Q: The target is an oxidoreductase with this sequence: MNSKQTLNNKVVVITGATRGIGLGLARAFLHLKWSVMLSARHAEQLQTVITELALEFGATHVHGQCCDVTQIQDLTKLWQEAQAYFGHVDVWINNAGACNAAKAFVEIDPQELKQVVETNILGCMFGSQVALQGMLKQGFGQIFNMEGWGSRGEWSAGMTPYSTSKRAVSYFSQALYKETKHTSIKVGTLSPGMVATDLLMASWQQGEVKNWRKMKWLFMFVIDPPEPVCAYLAQGVSQNQKSNTRIVWMTPWRLALRFLQPYYWRRNPVKGTVLDGL

The starting minibinder is: RRFSRESQKEYLKDVFRLFKENGIDFDNWDSEAMLKLFQIGYDFAKKNGLNTRVFDAFFDFFDDR

Predicted structure:
Amino acid sequence: MNSKQTLNNKVVVITGATRGIGLGLARAFLHLKWSVMLSARHAEQLQTVITELALEFGATHVHGQCCDVTQIQDLTKLWQEAQAYFGHVDVWINNAGACNAAKAFVEIDPQELKQVVETNILGCMFGSQVALQGMLKQGFGQIFNMEGWGSRGEWSAGMTPYSTSKRAVSYFSQALYKETKHTSIKVGTLSPGMVATDLLMASWQQGEVKNWRKMKWLFMFVIDPPEPVCAYLAQGVSQNQKSNTRIVWMTPWRLALRFLQPYYWRRNPVKGTVLDGL
Amino acid sequence: RRFSRESQKEYLKDVFRLFKENGIDFDNWDSEAMLKLFQIGYDFAKKNGLNTRVFDAFFDFFDDR
């Protein structure tokens, strides 16, 4: 029996993996024949998702660990469980995130503000630190941090705390690359664009209607379902050979070509969601 | 409804000019460049007889400083 067979199977750890982009990425990597370590805060939902994916893709390729990314001991345990179950970790994706209601900063609940900062900034830094420590011992690995609106300086009314957090993640990723560029460890980012997830829709539903009405014209051309976006990002990760990589779904060229397609002028990008009809 | 070939060619010229003039690449895609691209899309819509009033709120959203 050759134990190198388990080391040649690619393994990804994904935080916040039971819904939205995180679940989409988990499925996309499983379709690429990777093994996936899922994490999420809620044990019952996590177990349901693990069971479903294990039935579909095989139990040896799917495992999970309950993890609150704001608690570094949970992330340490997540790394240890992934290593114990799969033998190694090739990729660690800091995807867990929170978004504030899209309303004026002065009106945002301070607990919501705290949650955005702790999940998006602190959770990303804790996950990166744990993964980097483990990967340095391992001698290889890649860390990818999830970008969002604000990562490149984008501004929109109602999104100040979220955008601040994503700007911080972008800067952190660049700084961490500079610290690690002489190692075997790669650091990069994933830019999914705007993905039709419950988190995104809830942020705009809970915010001011005037902000949503302004934003929905942007959505007409830029929002996409998770499946194609996650397939593209997972493929980019699986093929990546460089550090300081930014894997981008909504390229300038992709957006430019959408204006030539009548479909995008006519679609309801939030059809069937809580935003439909608003 | 299909867009006219002439208006598509003008649109693509404006897009190529934007990309060249602003040095747009995947590492430097920003909100200013995106707004300029949406302005080009607005002009394309106007030339093709589309109702461009729906875009007024969109541009106000990004210029509301």

A: Every complex discussed here is modeled, so the binding outcomes are predictions, not measurements.

Q: The first trial is Arg1Asp. The binder's Arg1, in its opening loop, only grazes target Pro262 and Arg266. Is the variant predicted to bind more strongly than the starting design, or more weakly?

A: Neither; it should bind equivalently. Asp1 forms a salt bridge with Arg266, but a charge pair at a chain end may be too exposed to add much. The starting design remains the parent, the one the next replacement is made on.

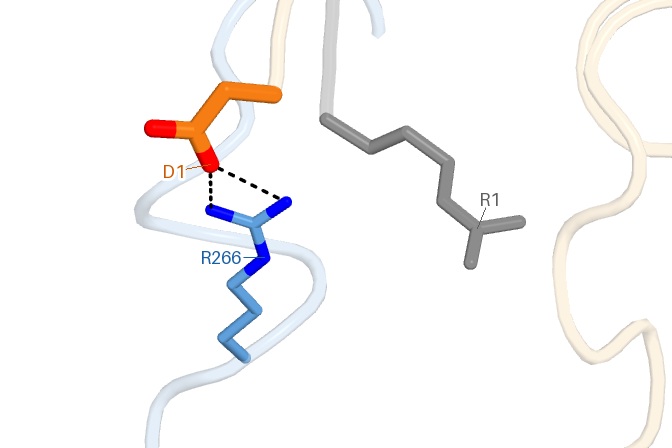
Arg1Asp beside target Arg266, with the old side chain gray, the new one orange and target residues blue. Throughout, dashed lines are the polar contacts of just the one model drawn; the discussion ignores those that don't recur across predictions.

Q: Tyr11, in the binder's first helix, hydrogen-bonds to the backbone of target Ala256 and lies against Ala256, Phe259 and Leu260. Would Tyr11Met count as affinity-maturing?

A: No, it sharply erodes predicted affinity, and no reliable complex emerges. Methionine has neither the ring nor the hydroxyl, so the loss could reflect packing, hydrogen bonding or both.

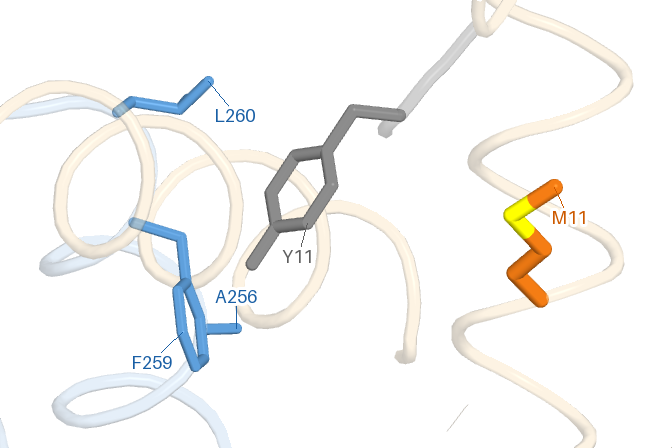
Tyr11Met laid onto the parent's pose, with target Ala256, Phe259 and Leu260.

Q: Phe3, in the binder's opening loop, rests on target Leu260, Pro262 and Trp265. Would binding be better or worse after Phe3Ile?

A: Worse, by prediction. Ile3 keeps no consistent contact, although binder Leu12 now meets target Trp253. A shorter, branched side chain probably cannot span the patch that the ring covers.

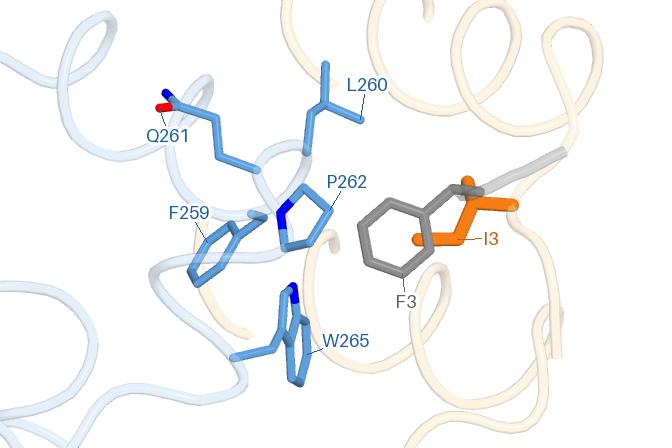
Phe3Ile with target Phe259 through Pro262 and Trp265.

Q: Ala45, in the binder's second helix, touches target Trp265. Evaluate Ala45Ile: better binder, worse binder, or equivalent?

A: A far worse binder in the model, with no trustworthy placement on the target. The space beside the tryptophan may fit a methyl group and little more.

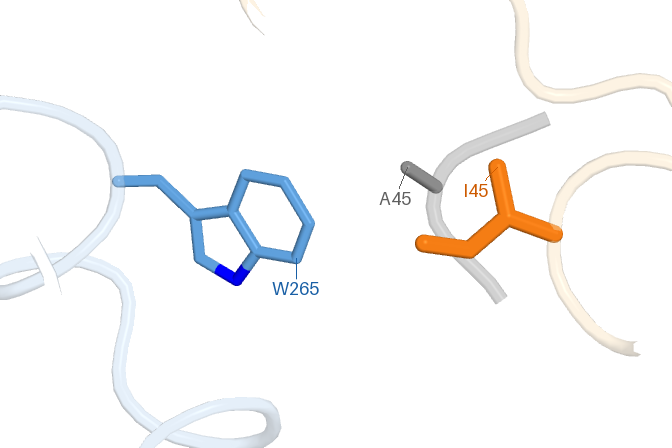
Ala45Ile laid onto the parent's pose, beside target Trp265.

Q: Leu50, in the loop after the binder's second helix, also leans on target Trp265. Which better describes the Leu50Lys variant, stronger than the parent or weaker?

A: Much weaker, the prediction says, and its position becomes uncertain. Lysine can pair with aromatic rings, but here its charge seems a poor substitute for leucine's compact, nonpolar surface.

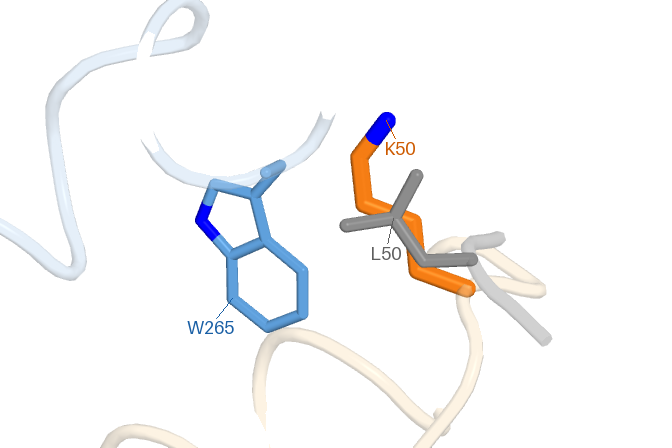
Leu50Lys beside target Trp265.

Q: The next trial returns to binder Phe3, which covers target Leu260, Pro262 and Trp265. Would Phe3Leu mature affinity?

A: No, predicted affinity falls. Leu3 reaches only Leu260, and binder Phe58 loses target Leu218. Both aliphatic replacements give up Pro262 and Trp265, suggesting that this position needs the ring's reach as well as its hydrophobicity.

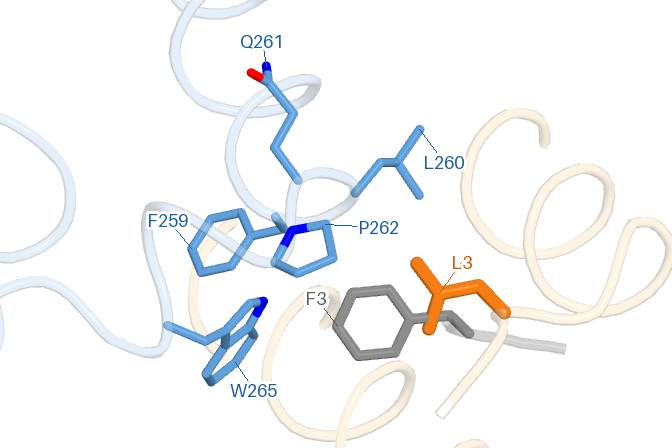
Phe3Leu with target Phe259 through Pro262 and Trp265.

Q: Phe62, in the binder's third helix, sits against Trp149 in a target loop. Would the binder do better or worse after Phe62Asn?

A: It is expected to do far worse, with no dependable binding arrangement. A small polar amide presumably cannot replace the contact between two aromatic side chains.

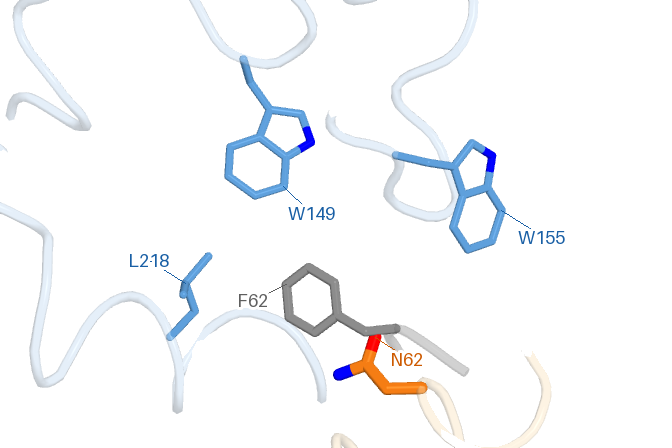
Phe62Asn laid onto the parent's pose, with target Trp149, Trp155 and Leu218.

Q: Phe19, in the binder's first helix, contacts target Pro252 and Trp253. How does Phe19Tyr rate: better, worse or equivalent?

A: A far better binder by prediction, and it becomes the parent. Tyr19 itself holds no steady target contact in this model. Binder Met34 and Leu37 gain Pro252 and binder Asn51 gains target Trp217, while Leu37 loses Ala256 and binder Phe38 loses Phe259. The added hydroxyl may shift how the binder sits, but these contacts don't explain so large a gain.

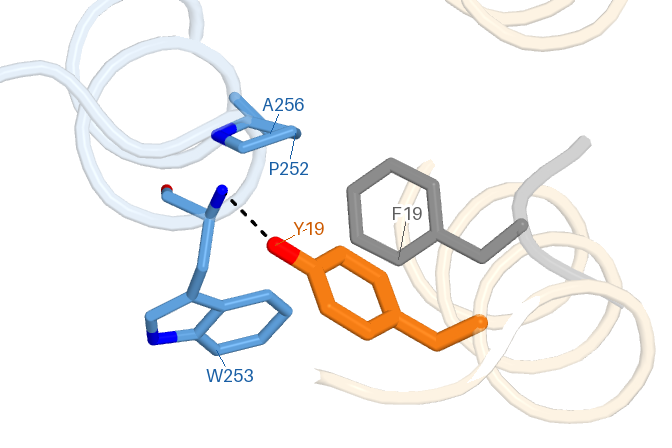
Phe19Tyr with target Pro252, Trp253 and Ala256.

Q: In this parent, Leu37 of the second helix presses against target Pro252. Is the Leu37Lys variant stronger or weaker?

A: It is predicted to be much weaker, and the model cannot place it with confidence. Proline's nonpolar ring offers nothing to offset a charge, so burying lysine there is probably costly.

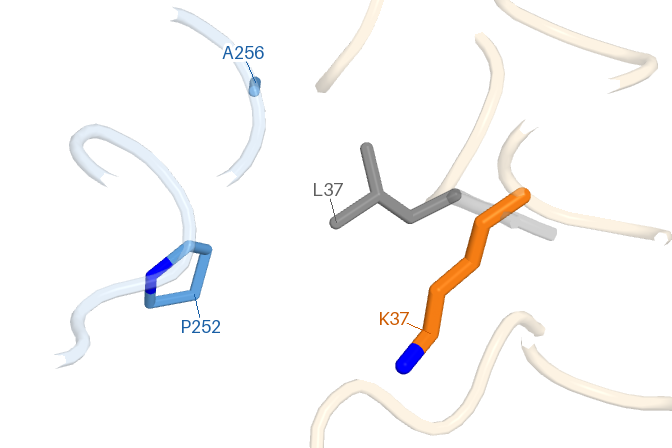
Leu37Lys with target Pro252 and Ala256.

Q: Trp29, in the loop after the binder's first helix, touches target Pro252 and hydrogen-bonds through its backbone to target Arg152. Would Trp29Phe be an affinity-maturing replacement?

A: No, computed affinity drops steeply and the docking becomes unreliable. Phenylalanine is still aromatic and has the same backbone groups, so tryptophan's larger ring or its NH may be what holds this loop in shape.

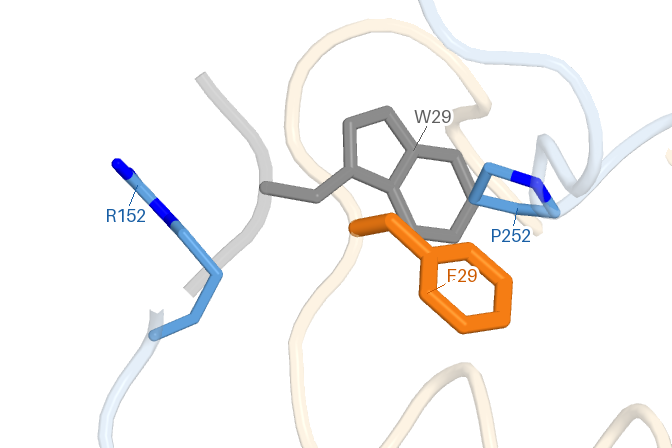
Trp29Phe with target Arg152 and Pro252.

Q: Phe58, in the binder's third helix, nestles among target Leu218, Val222, Leu255 and Phe259. Is binding better or worse after Phe58Arg?

A: Far worse in the prediction, which settles on no convincing complex. Those neighbors are all hydrophobic, and arginine would likely shed water there without finding a partner for its charge.

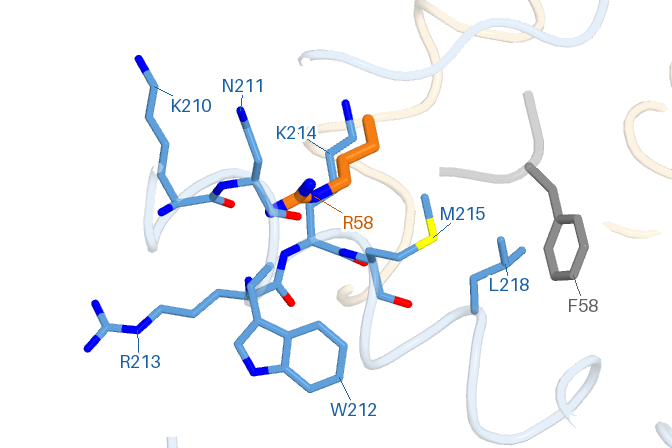
Phe58Arg laid onto the parent's pose, with target Lys210 through Met215 and Leu218.

Q: Phe26, in the same binder loop as Trp29, lies on target Pro252. Evaluate Phe26Pro: better, worse or equivalent?

A: A better binder in the model, so it is the new parent. Pro26 meets Val248 on a target strand, and neighboring binder Asp27 gains a salt bridge with target Arg152, though binder Phe61 loses a side contact with target Trp155. Proline restricts the backbone and may steady the loop in a useful shape.

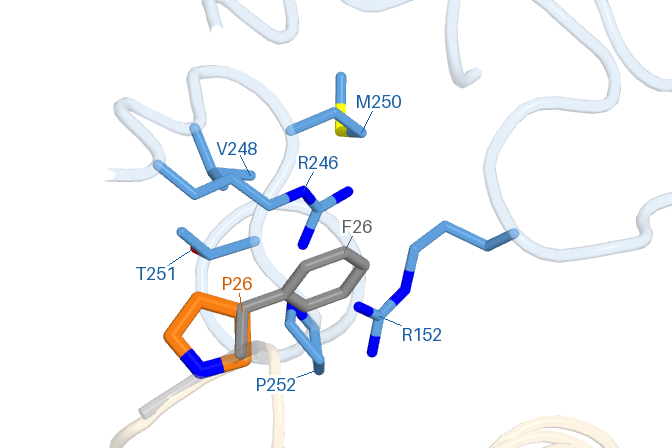
Phe26Pro with target Arg152, Arg246, Val248 and Met250 through Pro252.

Q: Val15, in the binder's first helix, touches target Trp253 and Ala256. Does Val15Leu make a stronger binder than the parent, or a weaker one?

A: Neither; predicted binding is about the same, and the parent stays. Leu15 keeps only Ala256. Binder Leu37 and Ala57 gain target Ala256 and Leu218, respectively, while binder Asp27 loses its backbone hydrogen bond to Arg152, and Phe61 and Phe62 lose target Ser156 and Glu154. The gains and losses plausibly cancel.

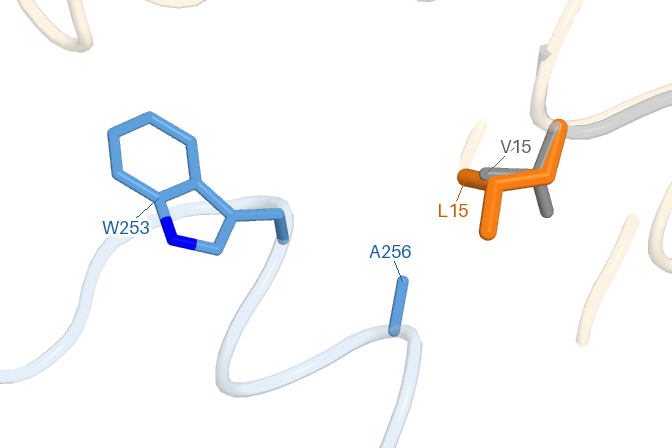
Val15Leu with target Trp253 and Ala256.

Q: Phe61, in the binder's third helix, contacts target Trp149, Ser156, Met215 and Leu218, and shares a backbone hydrogen bond with Trp155. Would Phe61Asp mature affinity?

A: No, it erodes modeled affinity severely. Asp61 touches Trp155 and forms a salt bridge with target Lys214, and binder Pro26 gains target Thr251. But phenylalanine's packing and the backbone bond are gone, and the charge pair apparently cannot compensate.

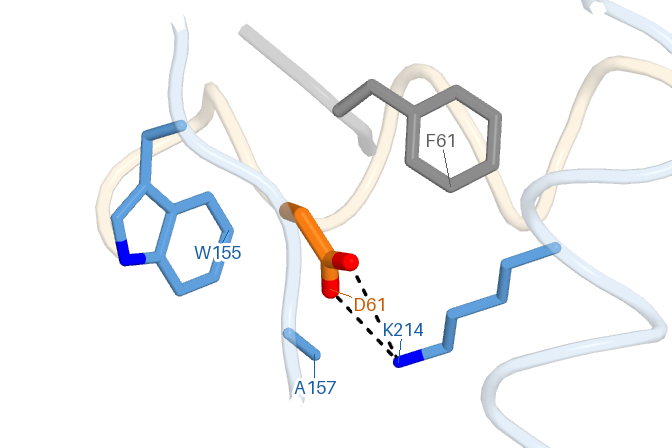
Phe61Asp with the parent laid onto the new pose, showing target Trp155, Ala157 and Lys214.

Q: Starting again from binder Phe61, with that same packing and backbone bond, would binding be better or worse after Phe61Ile?

A: Better, as predicted, and the replacement is kept. Ile61 retains Trp149, Leu218 and the Trp155 backbone bond, and trades Ser156 and Met215 for Glu154. Binder Pro26 gains Thr251 and Ala57 gains Leu218, while Asp27 loses its Arg152 salt bridge and Phe38 loses target Leu255. Taken with aspartate, this suggests the site wants a nonpolar side chain but does not need a ring.

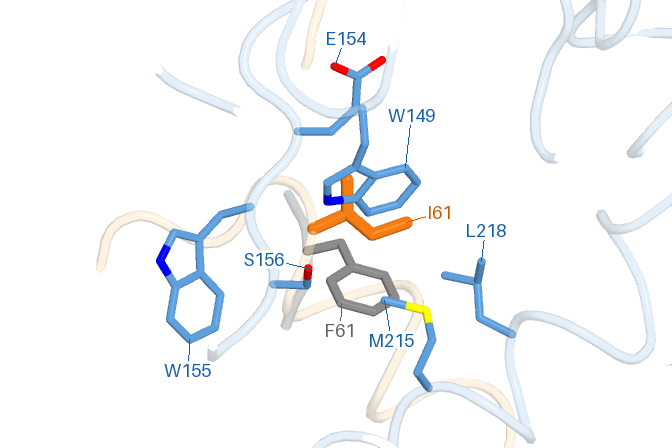
Phe61Ile with target Trp149, Glu154, Trp155, Ser156, Met215 and Leu218.

Q: Which design is best overall?

A: The one carrying Phe19Tyr, Phe26Pro and Phe61Ile, predicted to bind far better than the start, with a confidently modeled interface. Its sequence is: RRFSRESQKEYLKDVFRLYKENGIDPDNWDSEAMLKLFQIGYDFAKKNGLNTRVFDAFFDIFDDR

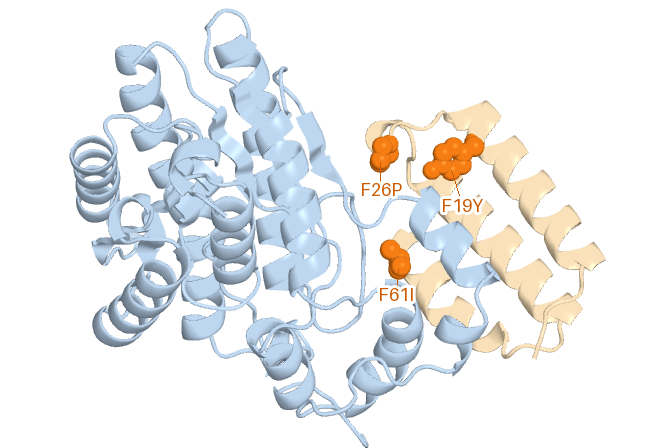
The final complex, with the target pale blue, the binder pale orange and side chains that differ from the start as orange spheres.

Q: What does this target want from a binder?

A: The predictions favor broad nonpolar coverage of its helical surface. Around target Ala256, Leu260 and Trp265, that means the binder's aromatic Phe3 and Tyr11, small Ala45 and hydrophobic Leu50. Target Pro252 is best served by binder Trp29 and Leu37, with Pro26 in the loop and Tyr19, which in the final model touches Pro252 and hydrogen-bonds to the backbone of Trp253. On the binder's third helix, Phe58 fills the hydrophobic patch around target Leu218, while Ile61 and Phe62 meet the loop running from Trp149 to Trp155.

The models disfavor charges at binder positions 37, 50, 58 and 61, extra bulk at 45, and smaller substitutes for the aromatics at 3, 11, 29 and 62. The final complex does have salt bridges, from binder Asp27 to target Arg246 and binder Asp60 to target Lys214, but the predictions favor keeping nonpolar packing over trading it for a charge pair.